Mutating a minibinder against a DUF1893 domain-containing protein

The target is a DUF1893 domain-containing protein from Bacillota.

Target sequence: MYDLEKAKEILFEKNYSLAIVKNGEVVFVSKERGIKPLLSVVLEKEEAIKGASLADKVIGKAAAMLCIKAGFRSIFADIVSENAVKVLKEYNIKYEYNTKVQYILNRDKSDMCPVEKIAQRHEDTVKLIENVKKFLQI

Starting binder sequence: SQLERDIREYREKIAKLKRLLARYKRELRELKANPGAGSARAIERVENKIDNVYIKIDGLQYKLNLMEHEGLTAAQLKNVPGDFY

Predicted starting complex, target first:
């Protein structure tokens, strides 16, 4: 319960993009925009984050799928997309958000962001990760 | 202008990739409708081609949006993979 509130506090008061708290301790933070920090921690620190609480400025469908894979206990999103909510509801993960939008848009809001487009095409998390890595060239 | 040429070039490249995508999607449908020995490998290869074409379209479209809305040239964007919020 308080892990999520601590993660939210870190996110907003320290102006991070991502904060992960487990058993009252900060496990990971990042100010880097985009999905790469969450992807890296899910792939590299799976045991350390399993059952943790996550706060993120922006959660689209891809981030939601990664959160399910990682086994987070609860998540908070400042902004969440409709398809991200569908994923979180389907897997019965505990979640909160400030604002729900139809899609995660790019910075100038002219189009859907590329990672959200990738997530729309892939329901399989293994395929999602493969294609996100290809797009990010990692 | 160079910006106008860049925009036209990217629009043309995206259009060509969309036509290629349509051809691969048609090939995939035909493979799934007529299964046989080796169909799983052939389907996987075409699915990977489709994924790769989508990735190219997504990257080009992202840069095209920056050209159209922020006035950046292709040279200014050559190393941009995309920032997603």
């Amino acid at each position: 319960m308080y892990d999520l509130e601590k993660a939210k506090e870190i996110l907003f008061e320290k102006n991070y993009s991502l904060a992960i708290v487990k058993n009252g301790e900060v496990v990971f933070v990042s100010k880097e925009r985009g999905i790469k920090p969450l992807l890296s921690v899910v792939l590299e620190k799976e045991e350390a984050i399993k059952g943790a609480s996550l706060a993120d400025k922006v959660i689209g469908k891809a981030a939601a799928m990664l959160c399910i894979k990682a086994g987070f206990r609860s998540i908070f999103a400042d902004i969440v997309s409709e398809n991200a909510v569908k994923v979180l509801k389907e897997y019965n993960i505990k979640y909160e958000y400030n604002t729900k939008v139809q899609y995660i848009l790019n910075r100038d809001k002219s189009d859907m962001c590329p990672v959200e487009k990738i997530a729309q095409r892939h329901e399989d998390t293994v395929k999602l990760i493969e294609n996100v890595k290809k797009f990010l060239q990692i | 202008s160079q910006l106008e040429r860049d925009i036209r070039e990217y629009r043309e490249k995206i259009a060509k990739l969309k036509r290629l995508l349509a051809r691969y999607k048609r090939e995939l449908r035909e493979l799934k409708a007529n299964p046989g020995a080796g169909s799983a490998r052939a389907i996987e290869r075409v699915e990977n081609k489709i994924d790769n074409v989508y990735i190219k379209i997504d990257g080009l479209q992202y840069k095209l949006n920056l050209m159209e809305h922020e006035g950046l040239t292709a040279a200014q964007l050559k190393n941009v993979p995309g920032d997603f919020y």

All structures and binding effects described here are computed predictions, which only experiments could confirm.

The first design makes the mutation p.Tyr62Val in the binder's second helix, and it is predicted to bind much more tightly than the start. The tyrosine lies against target Asn106 and Pro114, whereas the valine keeps only Pro114. A small hydrophobic side chain is a reasonable partner for a proline ring, but the contacts do not explain a gain this large. Nearby, binder Asp58 shifts its packing from target Lys117 to Phe135. This design becomes the reference, meaning the best so far, on which new mutations are made and judged.

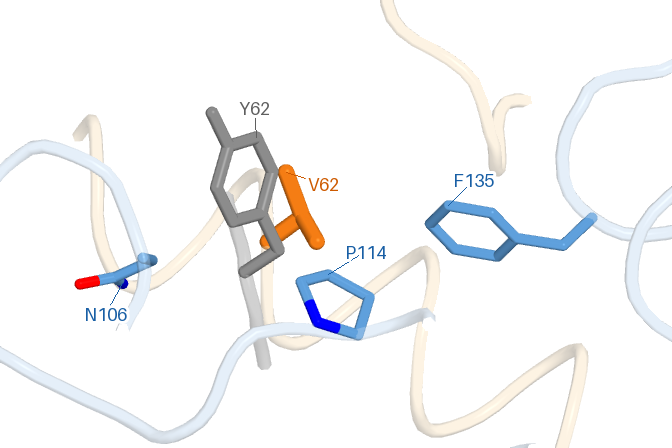
The p.Tyr62Val site beside target Asn106, Pro114 and Phe135, with the old side chain in gray, the new one in orange and target residues in blue. Each close-up shows one of several predicted models, with close polar atoms joined by dashes; the discussion ignores those that don't recur across predictions.

With p.Gly82Asp, in the binder's C-terminal loop, predicted binding is much weaker. The glycine only grazes target Phe135, and the mutant cannot be placed reliably on the target. A charge near that aromatic ring, or the loss of glycine's flexibility, may be costly in this particular sequence, though neither need hold in another. The reference keeps Gly82.

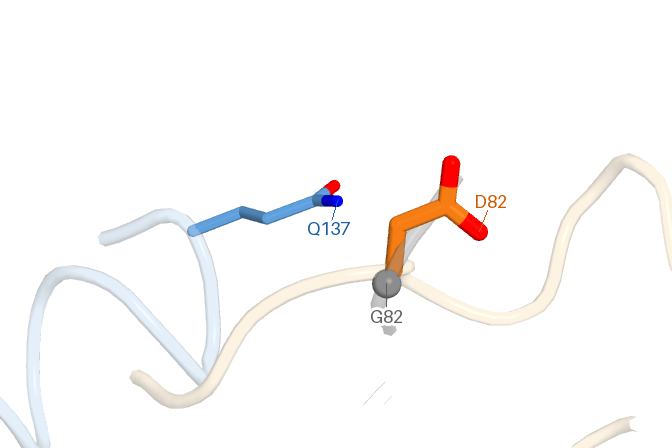
The p.Gly82Asp variant laid onto the earlier design's pose, with target Gln137.

Combining p.Asn52Asp and p.Gly59Lys in the second helix gives a design predicted to bind more tightly. At binder position 52, a hydrogen bond to target Lys134 becomes a salt bridge. At 59, where glycine hardly reaches target Phe135, lysine rests against the ring and hydrogen bonds to the backbone of target Lys134. Both the charge pairing and the added packing plausibly help, but their shares cannot be separated. Both mutations enter the reference.

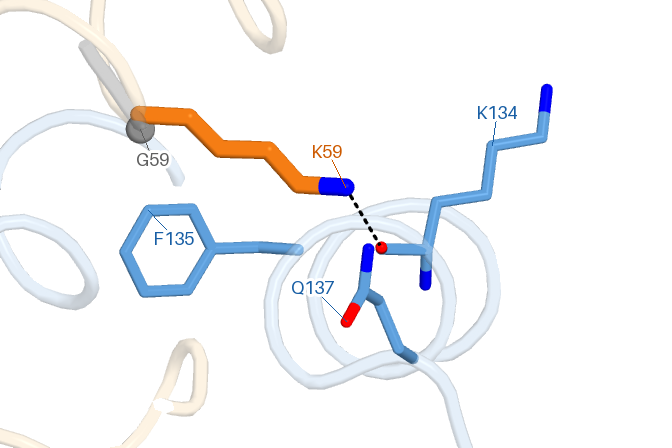
A close view of p.Gly59Lys with target Lys134, Phe135 and Gln137.

Further along that helix, p.His69Arg is predicted to weaken binding. The histidine sits against target Ser110, while the arginine moves over to target Asp108 in the same loop. Arginine beside aspartate looks attractive, yet no salt bridge appears, so the binder may be trading a useful fit for a flexible side chain with little in return. His69 stays.

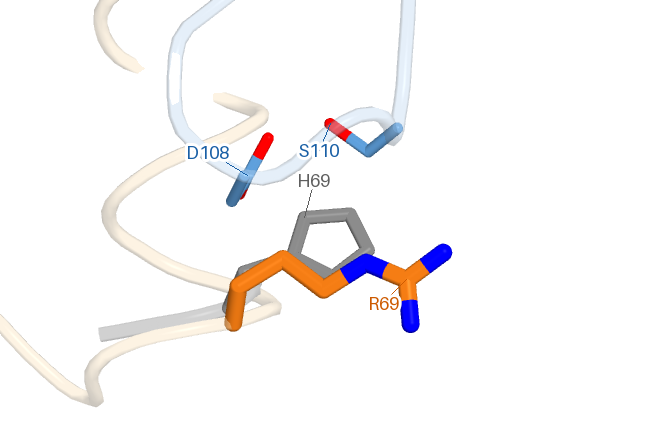
The p.His69Arg site with target Asp108 and Ser110.

The next design pairs p.Val62Tyr with p.Gly82Asp, and its predicted binding is about the same as the reference's. Binder Tyr62 contacts target Asn106 and Pro114, where the valine by now touches Pro114 and Phe135, and binder Asp82 has no lasting partner. Binder Lys59 loses its backbone hydrogen bond, but binder Leu66 now touches target Arg107, and binder Glu70 forms a salt bridge with that arginine. These shifts may offset one another. Tyr62 and Asp82 each fare poorly in an earlier comparison, so their effects seem to depend on the surrounding sequence. Neither is kept.

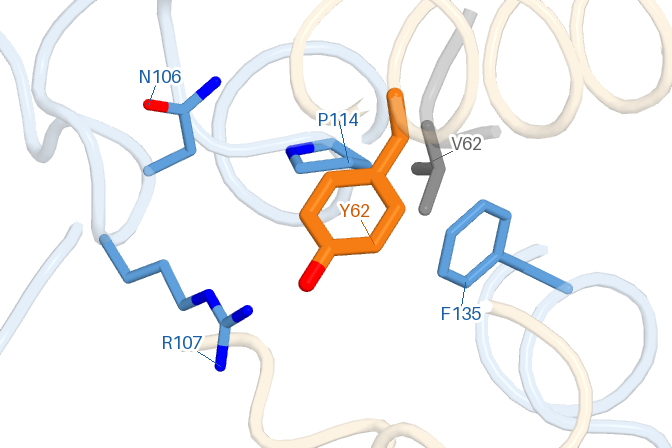
The p.Val62Tyr site among target Asn106, Arg107, Pro114 and Phe135.

A design carrying p.Tyr54His and p.Asp58Asn is predicted to bind much more weakly. In the reference, both helix residues engage target Arg121, Tyr54 by packing and Asp58 through a salt bridge, and Asp58 also touches target Phe135. No dependable complex emerges for the mutant. Shrinking the ring while removing the charge probably loosens the hold on that arginine, although either mutation could dominate. The reference is unchanged.

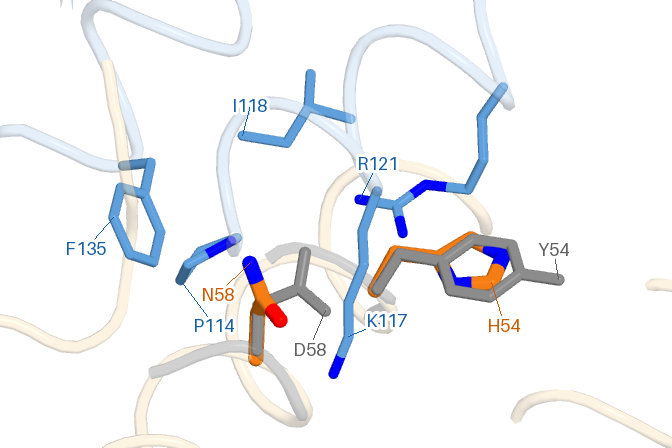
The p.Asp58Asn and p.Tyr54His variant overlaid on the earlier pose, near target Lys117, Ile118, Arg121 and Phe135.

Together, p.Tyr54Arg, p.Glu70Pro and p.Tyr85Gln lower predicted binding sharply. The original binder residues lie, respectively, against target Arg121, near the like-charged target Asp108, and loosely beside target Ile35, Arg107 and Cys113. The mutant's placement is too uncertain to read new contacts from. On general grounds, Arg54 could repel the target arginine, and proline could distort the second helix even as it removes an awkward charge. None of the three is carried forward.

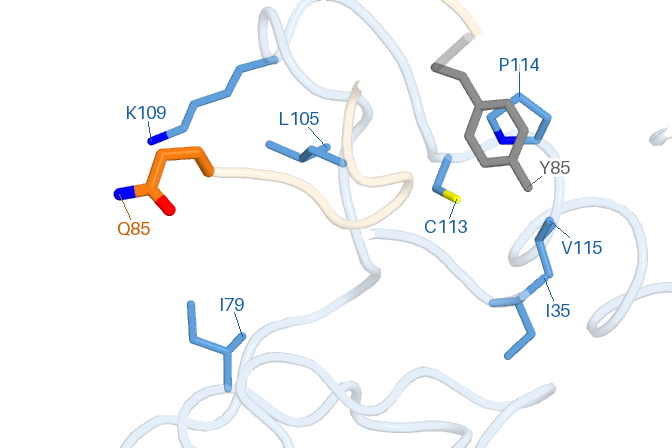
The p.Tyr85Gln site superimposed on the earlier pose, with target residues including Ile35, Leu105 and Cys113.

The helix mutation p.Asn48Asp leaves predicted binding essentially level. A hydrogen bond to target Lys127 becomes a salt bridge with the same residue. Charged groups pay a price for shedding water when they pair, which may be why the salt bridge offers no clear advantage. The reference retains Asn48.

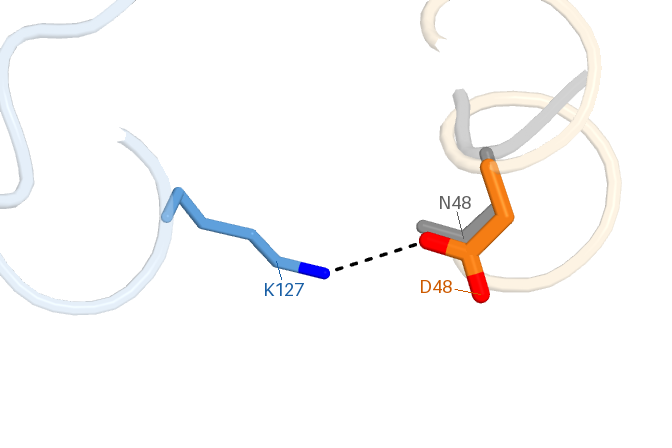
A close view of p.Asn48Asp and target Lys127.

Binding is predicted to be far weaker with p.Asp52Gln and p.Asp83Phe. Binder Asp52 forms the salt bridge to target Lys134, while Asp83, in the loop, brushes target Lys36, Arg107 and Leu136. The mutant has no trustworthy bound arrangement. Both mutations remove a negative charge near positive target residues, so poorer charge matching is a reasonable guess. Both aspartates stay.

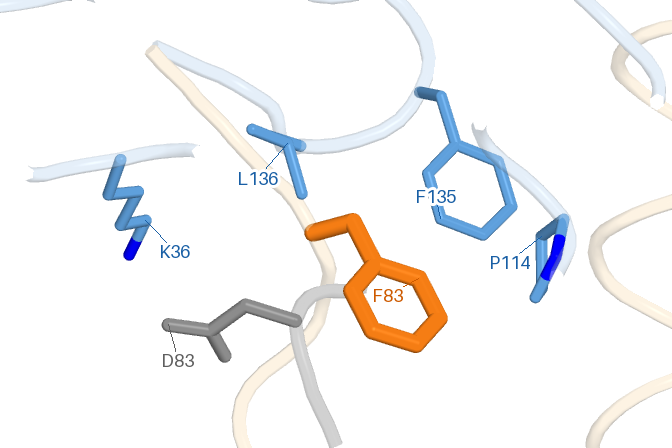
The p.Asp83Phe site laid onto the earlier pose, with target Lys36, Pro114, Phe135 and Leu136.

Another design combines p.Tyr54Glu, p.His69Glu and p.Tyr85Gln, and it is predicted to bind much more weakly. It replaces the binder rings that rest on target Arg121 and Ser110, along with the lightly engaged terminal tyrosine, and its position on the target is unresolved. Glu54 could in principle pair with the arginine but lacks tyrosine's flat surface, and Glu69 would add negative charge near target Asp108. The blame cannot be assigned to one mutation, and all are dropped.

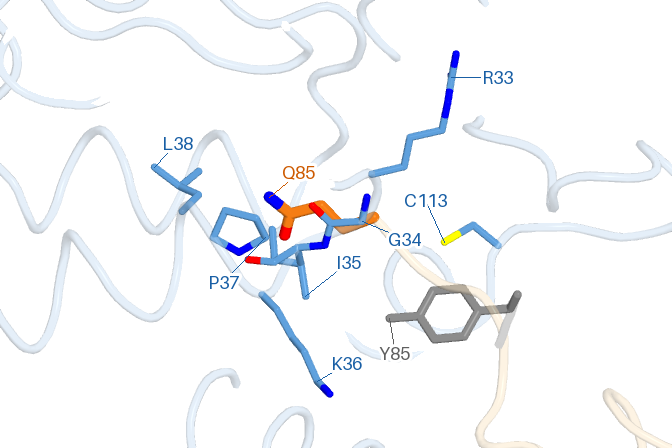
The p.Tyr85Gln site overlaid on the earlier pose, beside target Arg33 through Leu38 and Cys113.

On its own, p.Tyr85His makes no appreciable difference to predicted binding. The binder's terminal residue exchanges glancing contacts with target Ile35, Arg107 and Cys113 for equally light ones with Val58 and Leu105. Neither ring is firmly seated here, which may explain the indifference. The mutation is not adopted from this design.

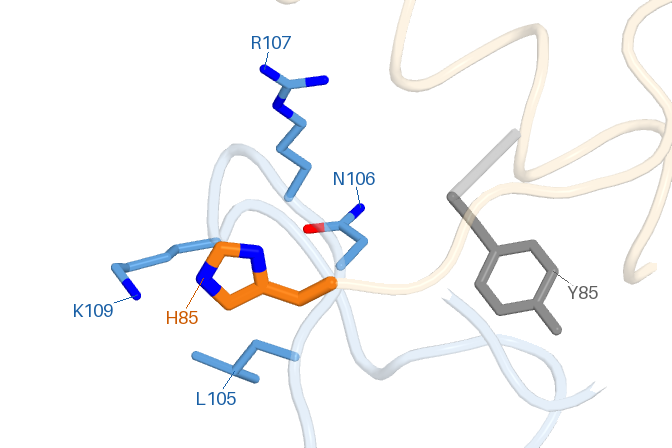
The p.Tyr85His site, with the old binder laid onto the new pose, near target Leu105, Asn106, Arg107 and Lys109.

Lengthening a loop side chain with p.Asp83Glu gives a design predicted to bind about as tightly as the reference. The glutamate settles against target Leu136, which the aspartate only skims, as it does target Lys36 and Arg107. The charge is preserved, and the extra reach apparently adds little. Asp83 remains.

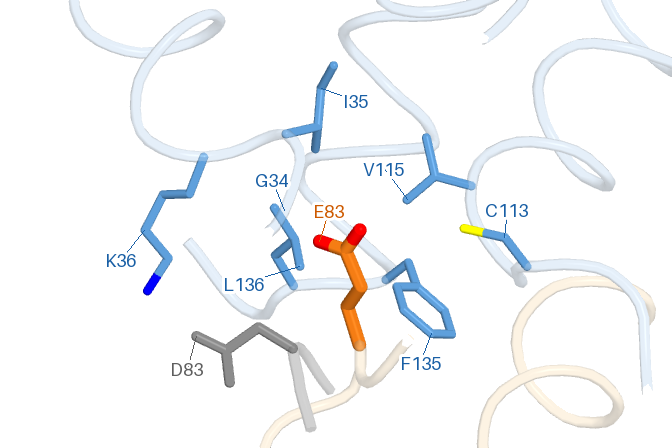
The p.Asp83Glu site with target residues including Ile35, Lys36, Phe135 and Leu136.

When p.Lys16Arg is paired with p.Val62Tyr, predicted binding hardly moves. Binder position 16, in the first helix, makes no sustained target contact with either side chain. Binder Tyr62 again gains target Asn106, keeps Pro114 and gives up Phe135, while binder Lys59 loses its hydrogen bond to the backbone of target Lys134. This suggests that valine's large advantage in the starting sequence does not carry over once Asp52 and Lys59 are present. The reference stands.

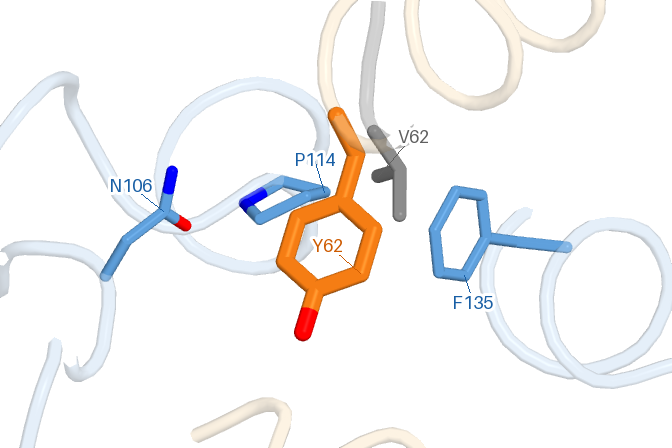
A close view of p.Val62Tyr with target Asn106, Pro114 and Phe135.

A design with p.Glu44Ala, p.Pro81Ser and p.Tyr85His is predicted to bind more tightly. Binder positions 44, in the second helix, and 81, in the loop, have no persistent target contact before or after. His85, however, now nestles against target Gly34, Val58 and Ile104, in place of the tyrosine's faint contacts. Binder Asp83 also gains contact with target Arg33, and binder Phe84 forms a backbone-to-backbone hydrogen bond with target Ile35. Since p.Tyr85His alone is neutral, at least one companion mutation seems to matter. Perhaps removing the proline lets the loop settle, but no design isolates that. All three join the reference.

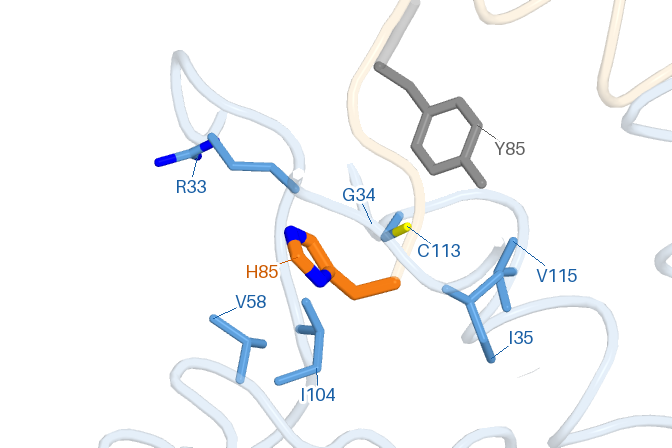
The p.Tyr85His site, with the old binder laid onto the new pose, among target Arg33, Gly34, Ile35, Val58 and Ile104.

Back in the second helix, p.Asn65Arg is predicted to make binding much weaker. The asparagine hydrogen bonds to target Asp111, and the arginine both packs and forms a salt bridge there, while binder Gln61 gains a hydrogen bond to target Lys117. The apparent cost lies in the binder's loop: Asp83 loses its packing against target Arg33, and Phe84 loses both its backbone bond to target Ile35 and its contact with Pro114. The longer side chain may shift the binder enough to unseat that loop. Asn65 is retained.

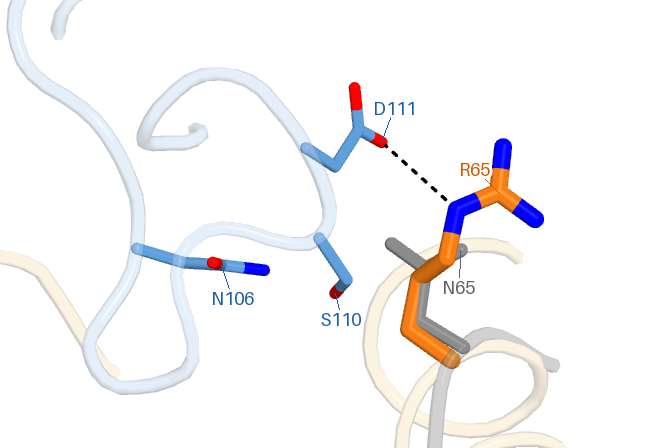
The p.Asn65Arg site with target Asn106, Ser110 and Asp111.

Introducing p.Asp51Glu, p.Ile55Asp and p.Phe84Trp causes a large drop in predicted binding. In the reference, binder Asp51 touches target Asn131, binder Ile55 sits among target Ile118, Asn131 and Phe135, and binder Phe84 lies against target Cys113, Pro114, Val115 and Phe135. The mutant yields no convincing complex. A charge in the largely hydrophobic site of Ile55 is a likely problem, and tryptophan may be too bulky at 84, but neither is tested alone. The set is discarded.

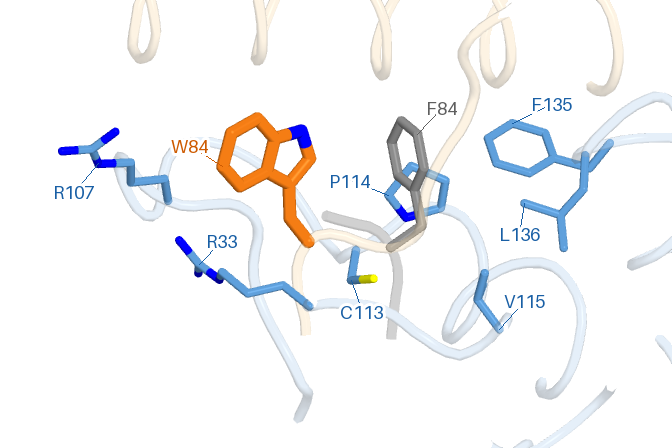
The p.Phe84Trp site with target residues including Cys113, Pro114, Val115 and Phe135.

The helix mutations p.Asn48Gly, p.Asp58Glu and p.Lys59Ser produce a design predicted to bind more weakly. Gly48 loses the hydrogen bond to target Lys127, and Glu58 moves its salt bridge from target Arg121 to Lys117. Ser59 scarcely reaches target Phe135 and no longer bonds to the backbone of target Lys134. Binder Ile55 also slips from target Ile118 toward Lys134. These losses plausibly add up to more than the new salt bridge repays, and the reference is kept.

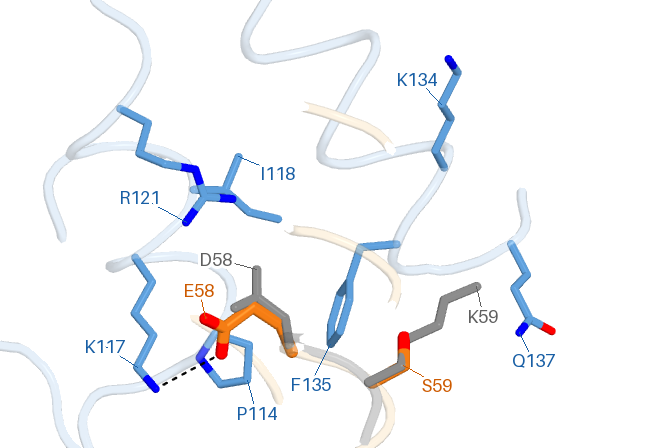
The p.Asp58Glu and p.Lys59Ser sites with target Lys117, Ile118, Arg121, Lys134 and Phe135.

With p.Asp58Tyr alone, the binder is predicted to bind far more weakly. The aspartate pairs with target Arg121 and touches Phe135, whereas the tyrosine variant cannot be positioned with any certainty. Lost charge and added bulk could both contribute. Designs containing asparagine or glutamate here also lose ground, albeit alongside other mutations, which fits a preference for a short acidic side chain. Asp58 stays.

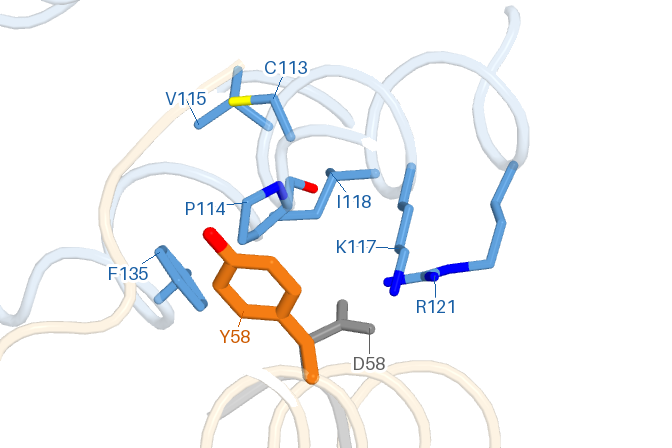
The p.Asp58Tyr variant laid onto the earlier pose, near target Pro114, Lys117, Ile118, Arg121 and Phe135.

The best design overall carries p.Glu44Ala, p.Asn52Asp, p.Gly59Lys, p.Tyr62Val, p.Pro81Ser and p.Tyr85His. It is predicted to bind much more tightly than the start, and its interface is modelled with confidence.

Final binder sequence: SQLERDIREYREKIAKLKRLLARYKRELRELKANPGAGSARAIARVENKIDDVYIKIDKLQVKLNLMEHEGLTAAQLKNVSGDFH

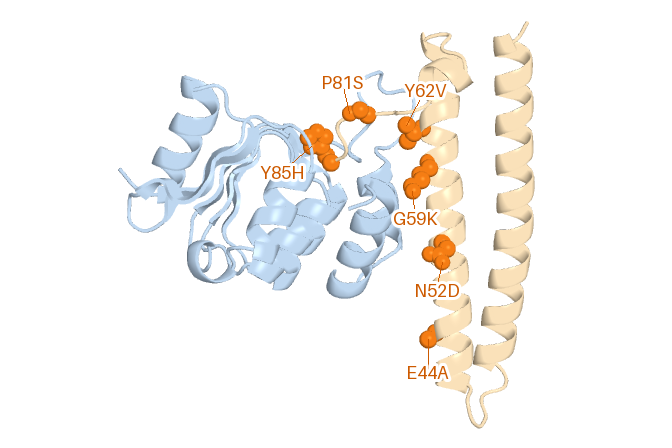
The whole final complex, with the target in pale blue, the binder in pale orange and side chains that differ from the start as orange spheres.

For this target, the predictions favor a binder whose second helix and C-terminal loop together cover the hydrophobic surface around target Pro114, Ile118 and Phe135. Binder Ile55, Val62 and Phe84 supply nonpolar packing, though valine's edge over tyrosine depends on context, and the long Lys59 reaches both target Phe135 and the neighboring backbone. Around that core, the favored pattern is an acid at binder 52 for target Lys134, plus tyrosine at 54 and a short acid at 58 for target Arg121. Binder Asn65 and His69 suit target Asp111 and Ser110, and binder 48 accepts asparagine or aspartate opposite target Lys127. In the loop, the predictions favor an acid at binder 83, near target Arg33 and Arg107, the backbone of binder 84 bonded to target Ile35, and binder His85 seated by target Gly34, Val58 and Ile104, as modelled alongside Ala44 and Ser81.

The predictions disfavor arginine at binder 65 or 69 and a bulky ring at 58. Less certainly, because the mutations come in groups, they argue against replacing Tyr54, putting a charge at 55 or proline at 70, and removing the acids at 52 and 83. Glycine is the safer choice at 82. A new salt bridge does not by itself mean tighter predicted binding, particularly when it comes at the expense of the loop's contacts.